Target, a DUF192 domain-containing protein from Actinomyces: MSAQKDGAGNGGSPSVKTPTWAPTGAPPEVLVVDGRVTDVPLWRARKRKERNTGLLGTDGLHGALWIESCNWIHTFGMRYDIDVVYINRRGLVVAVTTAARRRLGAPRFSAHSVIEMEAGHAALAGIREGSTCRATKHD

Starting design, a 63-residue minibinder: DNNEPGVLSEEQQDELKELMREALELGMTLELIAQATQMFFDRFGIRNPDFQKIIDLFKEVLQ

The site lies mostly on the target's loops. Binder helix 1 runs past target Phe76, Arg102, Arg103 and Leu104, while helix 2 covers target Trp72, His74 and Phe76 and reaches Asn52 and Leu56. All structures here are modelled, and all effects on binding are predicted from them rather than measured. Each trial mutates the template, the best design so far, and is compared with it.

Trial 1. Binder Phe40, in helix 2, rests against target Phe76. What does F40V do?

Prediction: It is expected to reduce affinity greatly. The variant has no reliable modelled placement, so its contacts are unknown. Valine probably cannot fill the space of the aromatic ring.

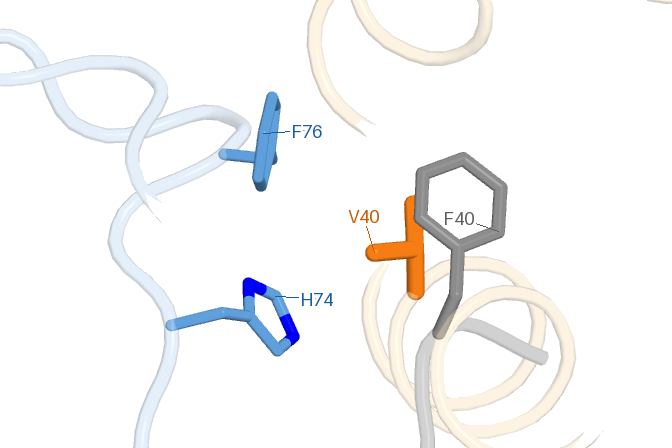
F40V beside target His74 and Phe76, with the old side chain in gray, the new one in orange and target residues in blue. Dashes in these pictures mark polar contacts in a single prediction; a bond that most other predictions lack is treated as absent in the text.

Trial 2. Binder Leu26, in helix 1, only grazes target Leu104 and Gly105. How does L26M fare?

Prediction: The variant is expected to be a much stronger binder and becomes the template. Met26 lies against target Leu104, Gly105 and Ala106, suggesting that a longer, flexible side chain reaches this loop better.

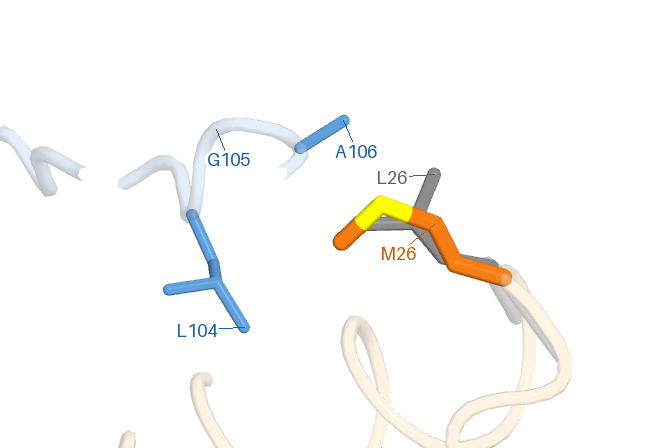
L26M with target Leu104, Gly105 and Ala106.

Trial 3. Binder Arg43, in helix 2, hydrogen-bonds to the backbone of target Asn52 and His74 and leans on Leu56 and His74. What follows from R43G?

Prediction: A large drop in affinity is expected. Gly43 merely brushes target Asn52, Thr53 and Leu56, and binder Phe44 loses contact with target Leu56. Removing the side chain likely costs both polar anchoring and packing.

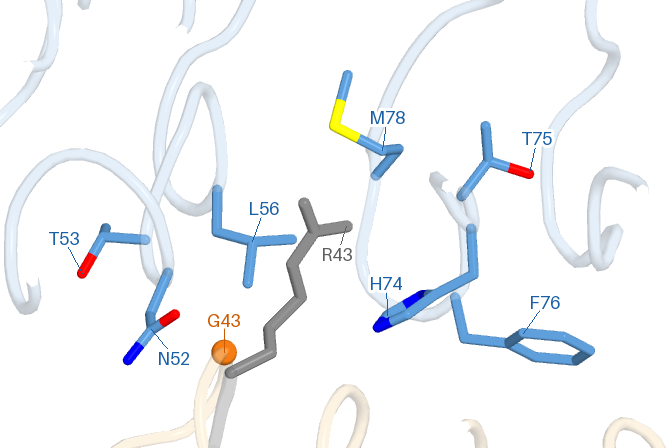
R43G with target residues including Asn52, Thr53, Leu56 and His74.

Trial 4. Binder Asp42, in helix 2, sits against target Asn52. What is the effect of D42L?

Prediction: It is expected to reduce affinity. Leu42 still meets target Asn52, so the contacts do not explain the loss. That polar amide may prefer a polar neighbour.

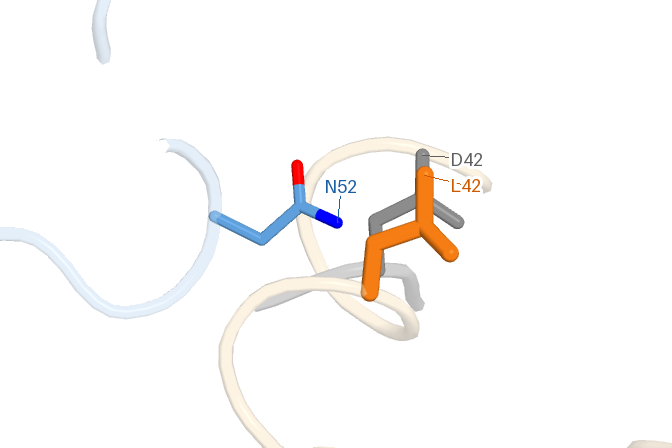
D42L beside target Asn52.

Trial 5. Binder Glu15, in helix 1, touches target Phe76 and forms a salt bridge with Arg102. How does E15M compare?

Prediction: It is expected to enhance affinity and joins L26M in the template. Met15 contacts target Phe76 and Arg102, and binder Glu18 takes over the salt bridge, although binder Met26 slips off target Ala106. Methionine plausibly suits the aromatic ring better while a neighbour preserves the charge pairing.

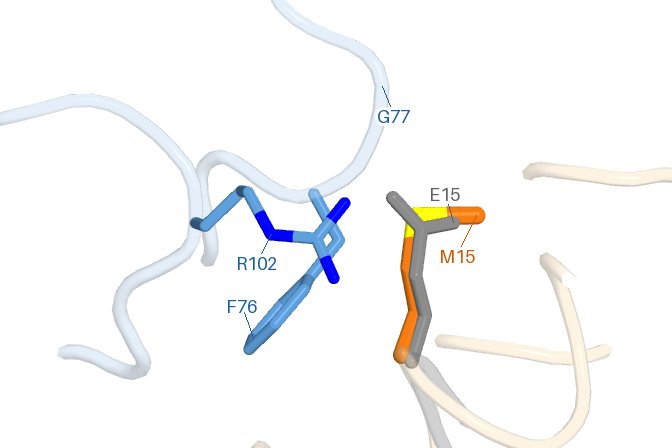
E15M with target Phe76, Gly77 and Arg102.

Trial 6. Binder Met39, in helix 2, lies against target Trp72 and His74. What happens with M39E?

Prediction: The variant is expected to be a far weaker binder. Its position on the target is uncertain, leaving no contacts to interpret. Burying a carboxylate against these rings would probably carry a heavy cost in lost hydration.

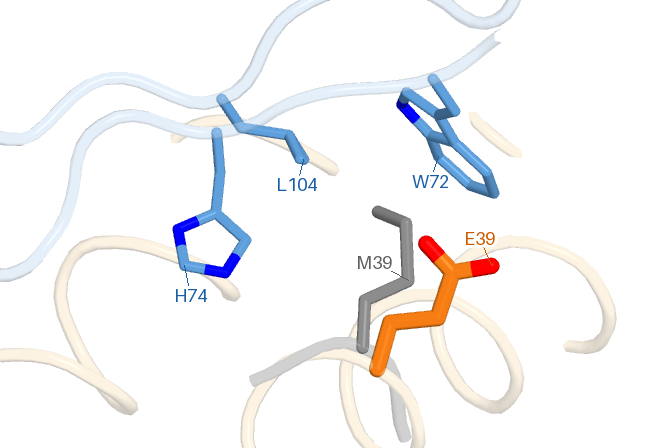
M39E laid onto the template's pose, with target Trp72, His74 and Leu104.

Trial 7. Binder Ala36, in helix 2, contacts target Trp72 and Leu104. What does A36M bring?

Prediction: It is expected to reduce affinity sharply, and no dependable bound arrangement emerges. Alanine likely occupies a tight space where a longer side chain would push the helix away.

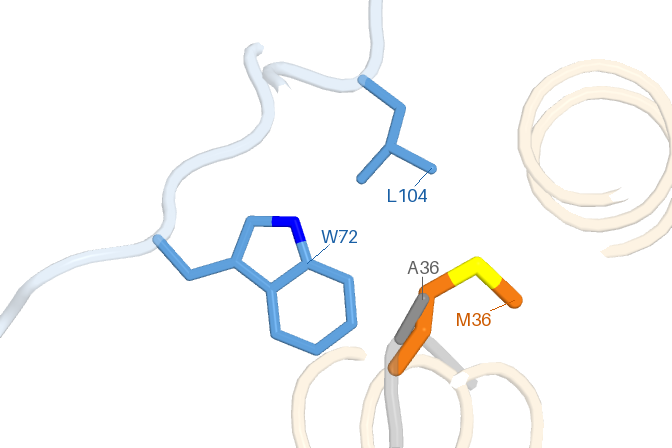
A36M with target Trp72 and Leu104.

Trial 8. Binder Arg43 bonds to the target backbone at Asn52 and His74. How does R43H fare?

Prediction: A much weaker binder is expected. His43 hydrogen-bonds to the backbone of target Asn52 and Phe76 and still touches Leu56 and His74. So similar a pattern hardly explains the size of the loss, but arginine's reach, charge or bond to target His74 may matter.

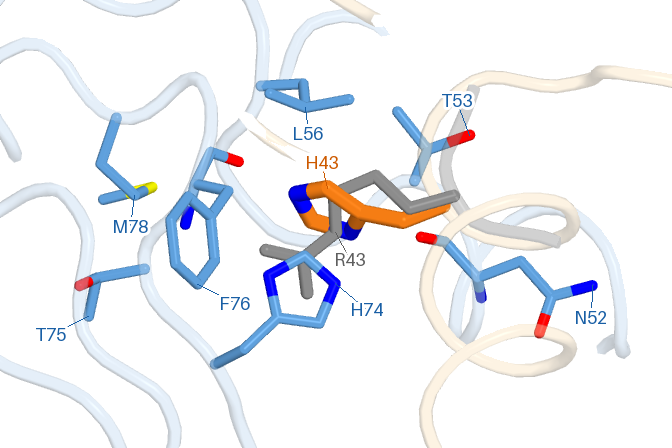
R43H with target residues including Asn52, Leu56, His74 and Phe76.

Trial 9. Binder Asp42 has target Asn52 as its partner. What does D42I do?

Prediction: It is expected to reduce affinity. Ile42 keeps the contact, as leucine did, so the cause is again unclear. Both results suggest that this position prefers a small polar or charged group to a hydrocarbon.

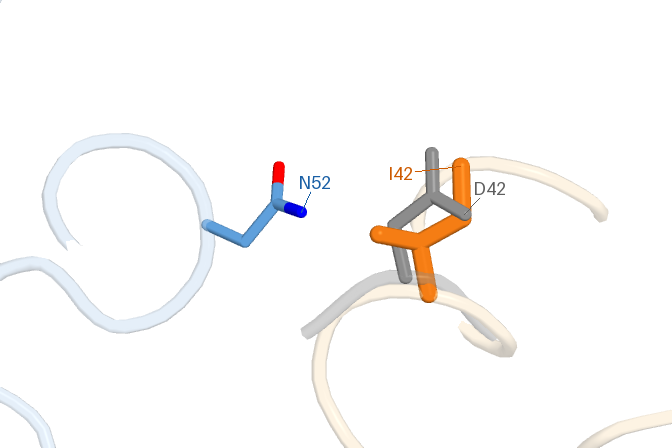
D42I beside target Asn52.

Trial 10. In the current template, binder Glu22 of helix 1 lies along target Arg103, forms a salt bridge with it and hydrogen-bonds to the Leu104 backbone. What follows from E22I?

Prediction: The variant is expected to be a weaker binder. Ile22 still touches target Arg103 but makes neither polar interaction, and binder Met26 shifts from target Leu104 to Ala106. The missing polar group is the likely cause.

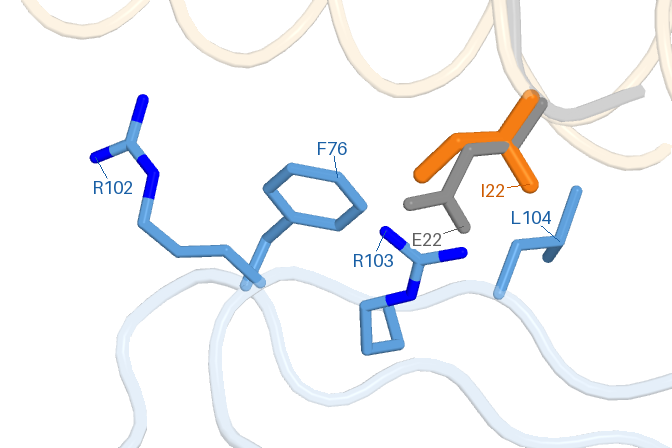
E22I with target Phe76, Arg102, Arg103 and Leu104.

Trial 11. Binder Leu19, in helix 1, spans target Phe76 and Leu104. What is the effect of L19I?

Prediction: It is expected to reduce affinity. Ile19 retains only target Phe76. Binder Met15 also parts from target Arg102, and binder Phe40 from target Phe76. Branching nearer the backbone seems to fit this space less well, despite the equal volume.

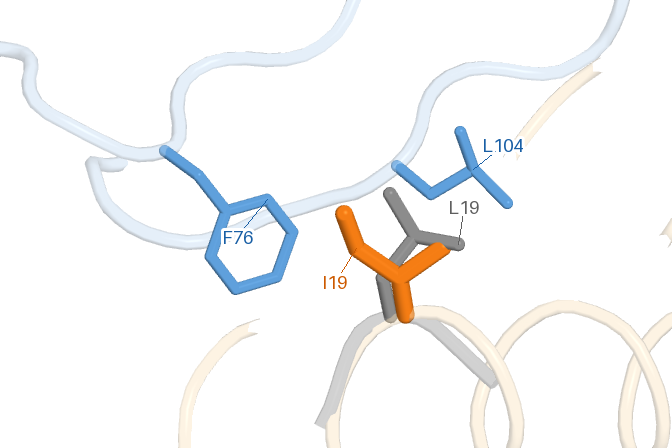
L19I with target Phe76 and Leu104.

Trial 12. Binder Glu22 pairs with the charge of target Arg103 and bonds to the Leu104 backbone. How does E22Q compare?

Prediction: It is expected to enhance affinity and is carried into the template. Gln22 hydrogen-bonds to the backbone of target Arg102 and Leu104 while staying against Arg103. Its salt bridge is gone, and target Arg102 loses its contact with binder Met15 and its salt bridge with binder Glu18. An amide can both donate and accept hydrogen bonds, so backbone bonding, which isoleucine could not supply, appears to matter more here than charge.

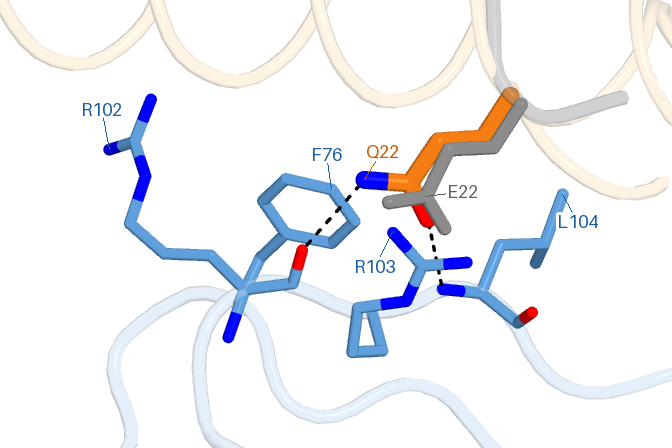
E22Q with target Phe76, Arg102, Arg103 and Leu104.

Trial 13. Binder Ile54, in helix 3, has no lasting contact with the target. What happens with I54V?

Prediction: Affinity is expected to stay about the same, and the template keeps isoleucine. Val54 is likewise off the interface, where this small trim is presumably tolerated.

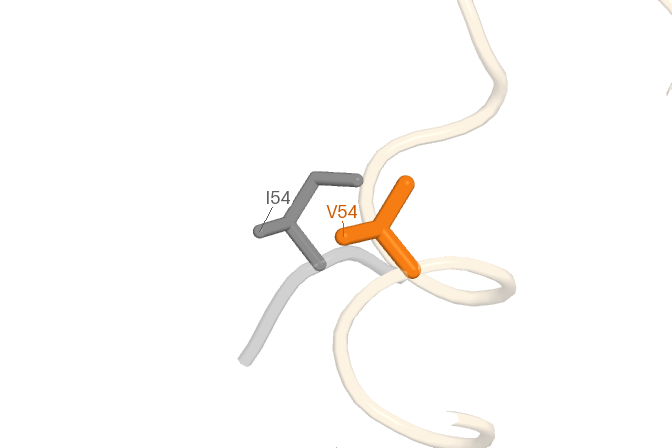
I54V, with no target residue near enough to be drawn.

Trial 14. Binder Arg43 links the backbone of target Asn52 and His74 and rests on Leu56 and His74. What does R43N do?

Prediction: The variant is expected to be a weaker binder. Asn43 hydrogen-bonds to the target's Asn52 backbone and to His74, against which it also sits. It no longer reaches target Leu56, and binder Phe40 loses contact with target Phe76. A short amide apparently replaces only part of what arginine provides.

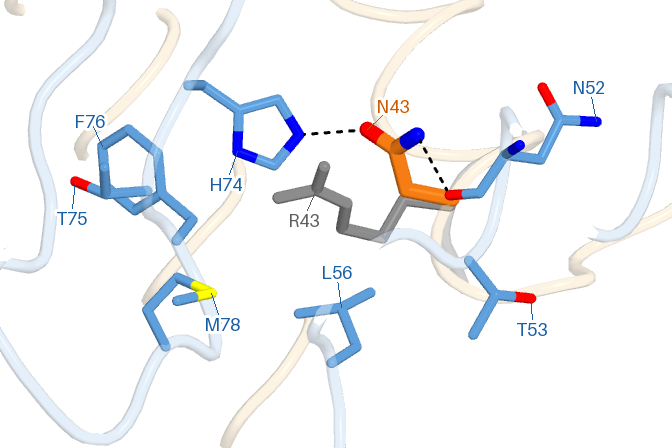
R43N with target residues including Asn52, Leu56, His74 and Phe76.

Trial 15. Binder Asp14, in helix 1, makes glancing contact with target Arg102. How does D14V fare?

Prediction: Little change in affinity is expected, and the mutation is not kept. Val14 has no consistent target partner, suggesting that the original contact contributes little.

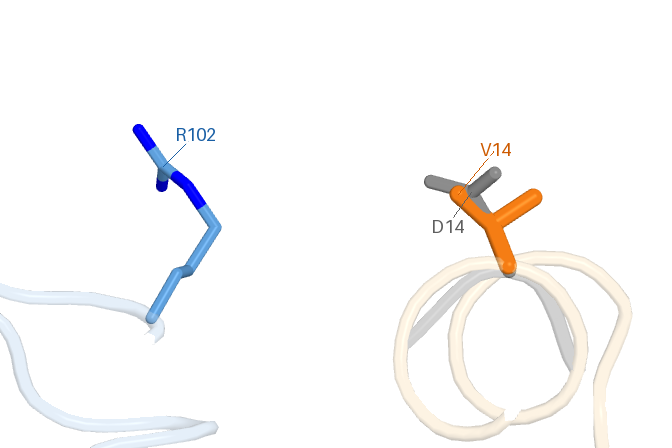
D14V near target Arg102.

Trial 16. Binder Leu19 sits against target Phe76 and Leu104. What follows from L19M?

Prediction: The variant is expected to bind about as well as the template, which retains leucine. Met19 keeps both partners and adds target His74, while binder Phe40 comes away from target Phe76. The gain and loss may cancel.

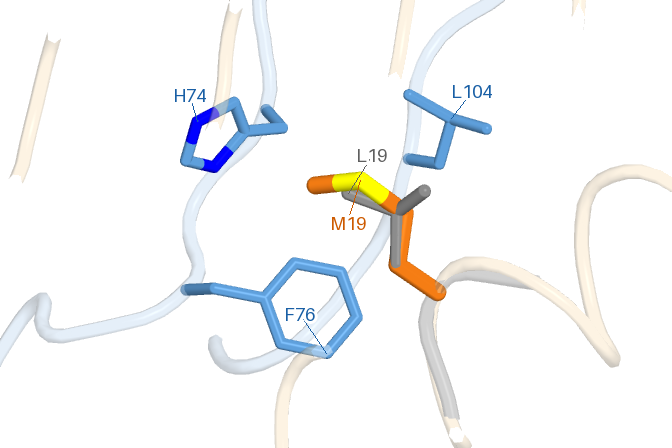
L19M with target His74, Phe76 and Leu104.

The best design overall carries E15M+E22Q+L26M. It is expected to be a much stronger binder than the starting design, and its interface is modelled with confidence.

Final sequence: DNNEPGVLSEEQQDMLKELMRQALEMGMTLELIAQATQMFFDRFGIRNPDFQKIIDLFKEVLQ

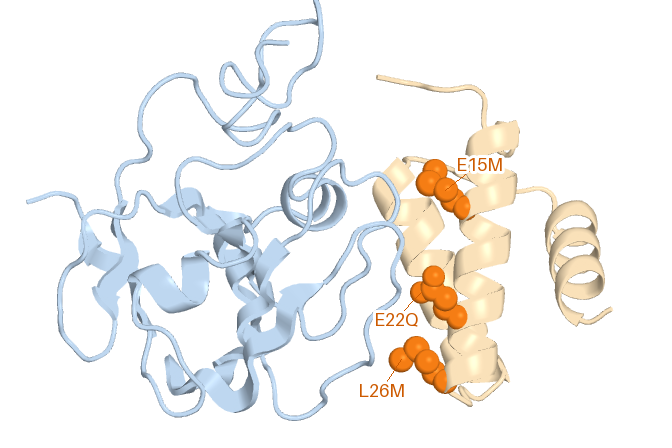
The final complex, with the target in pale blue, the binder in pale orange and the side chains of E15M+E22Q+L26M as orange spheres.

The predictions favor a closely fitted nonpolar surface over target Trp72, His74, Phe76 and Leu104. On the binder, that means a small Ala36, an uncharged Met39, an aromatic Phe40, and leucine or methionine at position 19. Binder Met28, Leu32, Gln35 and Phe44 also line this surface, though no trial varies them. At the end of helix 2, binder Arg43 is preferred to every replacement tried, probably because it combines reach with bonds to the target backbone.

Along binder helix 1, the predictions favor methionine at position 15 beside target Phe76, methionine at 26 against the target loop from Leu104 to Ala106, and glutamine at 22 to bond with the backbone of target Arg102 and Leu104. Binder positions 14 and 54 appear indifferent to the mutations tried. The changes to avoid in the binder, by these predictions, are bulk at 36, a negative charge at 39, smaller side chains at 40 or 43, branching near the backbone at 19, and branched hydrocarbons at 22 or 42.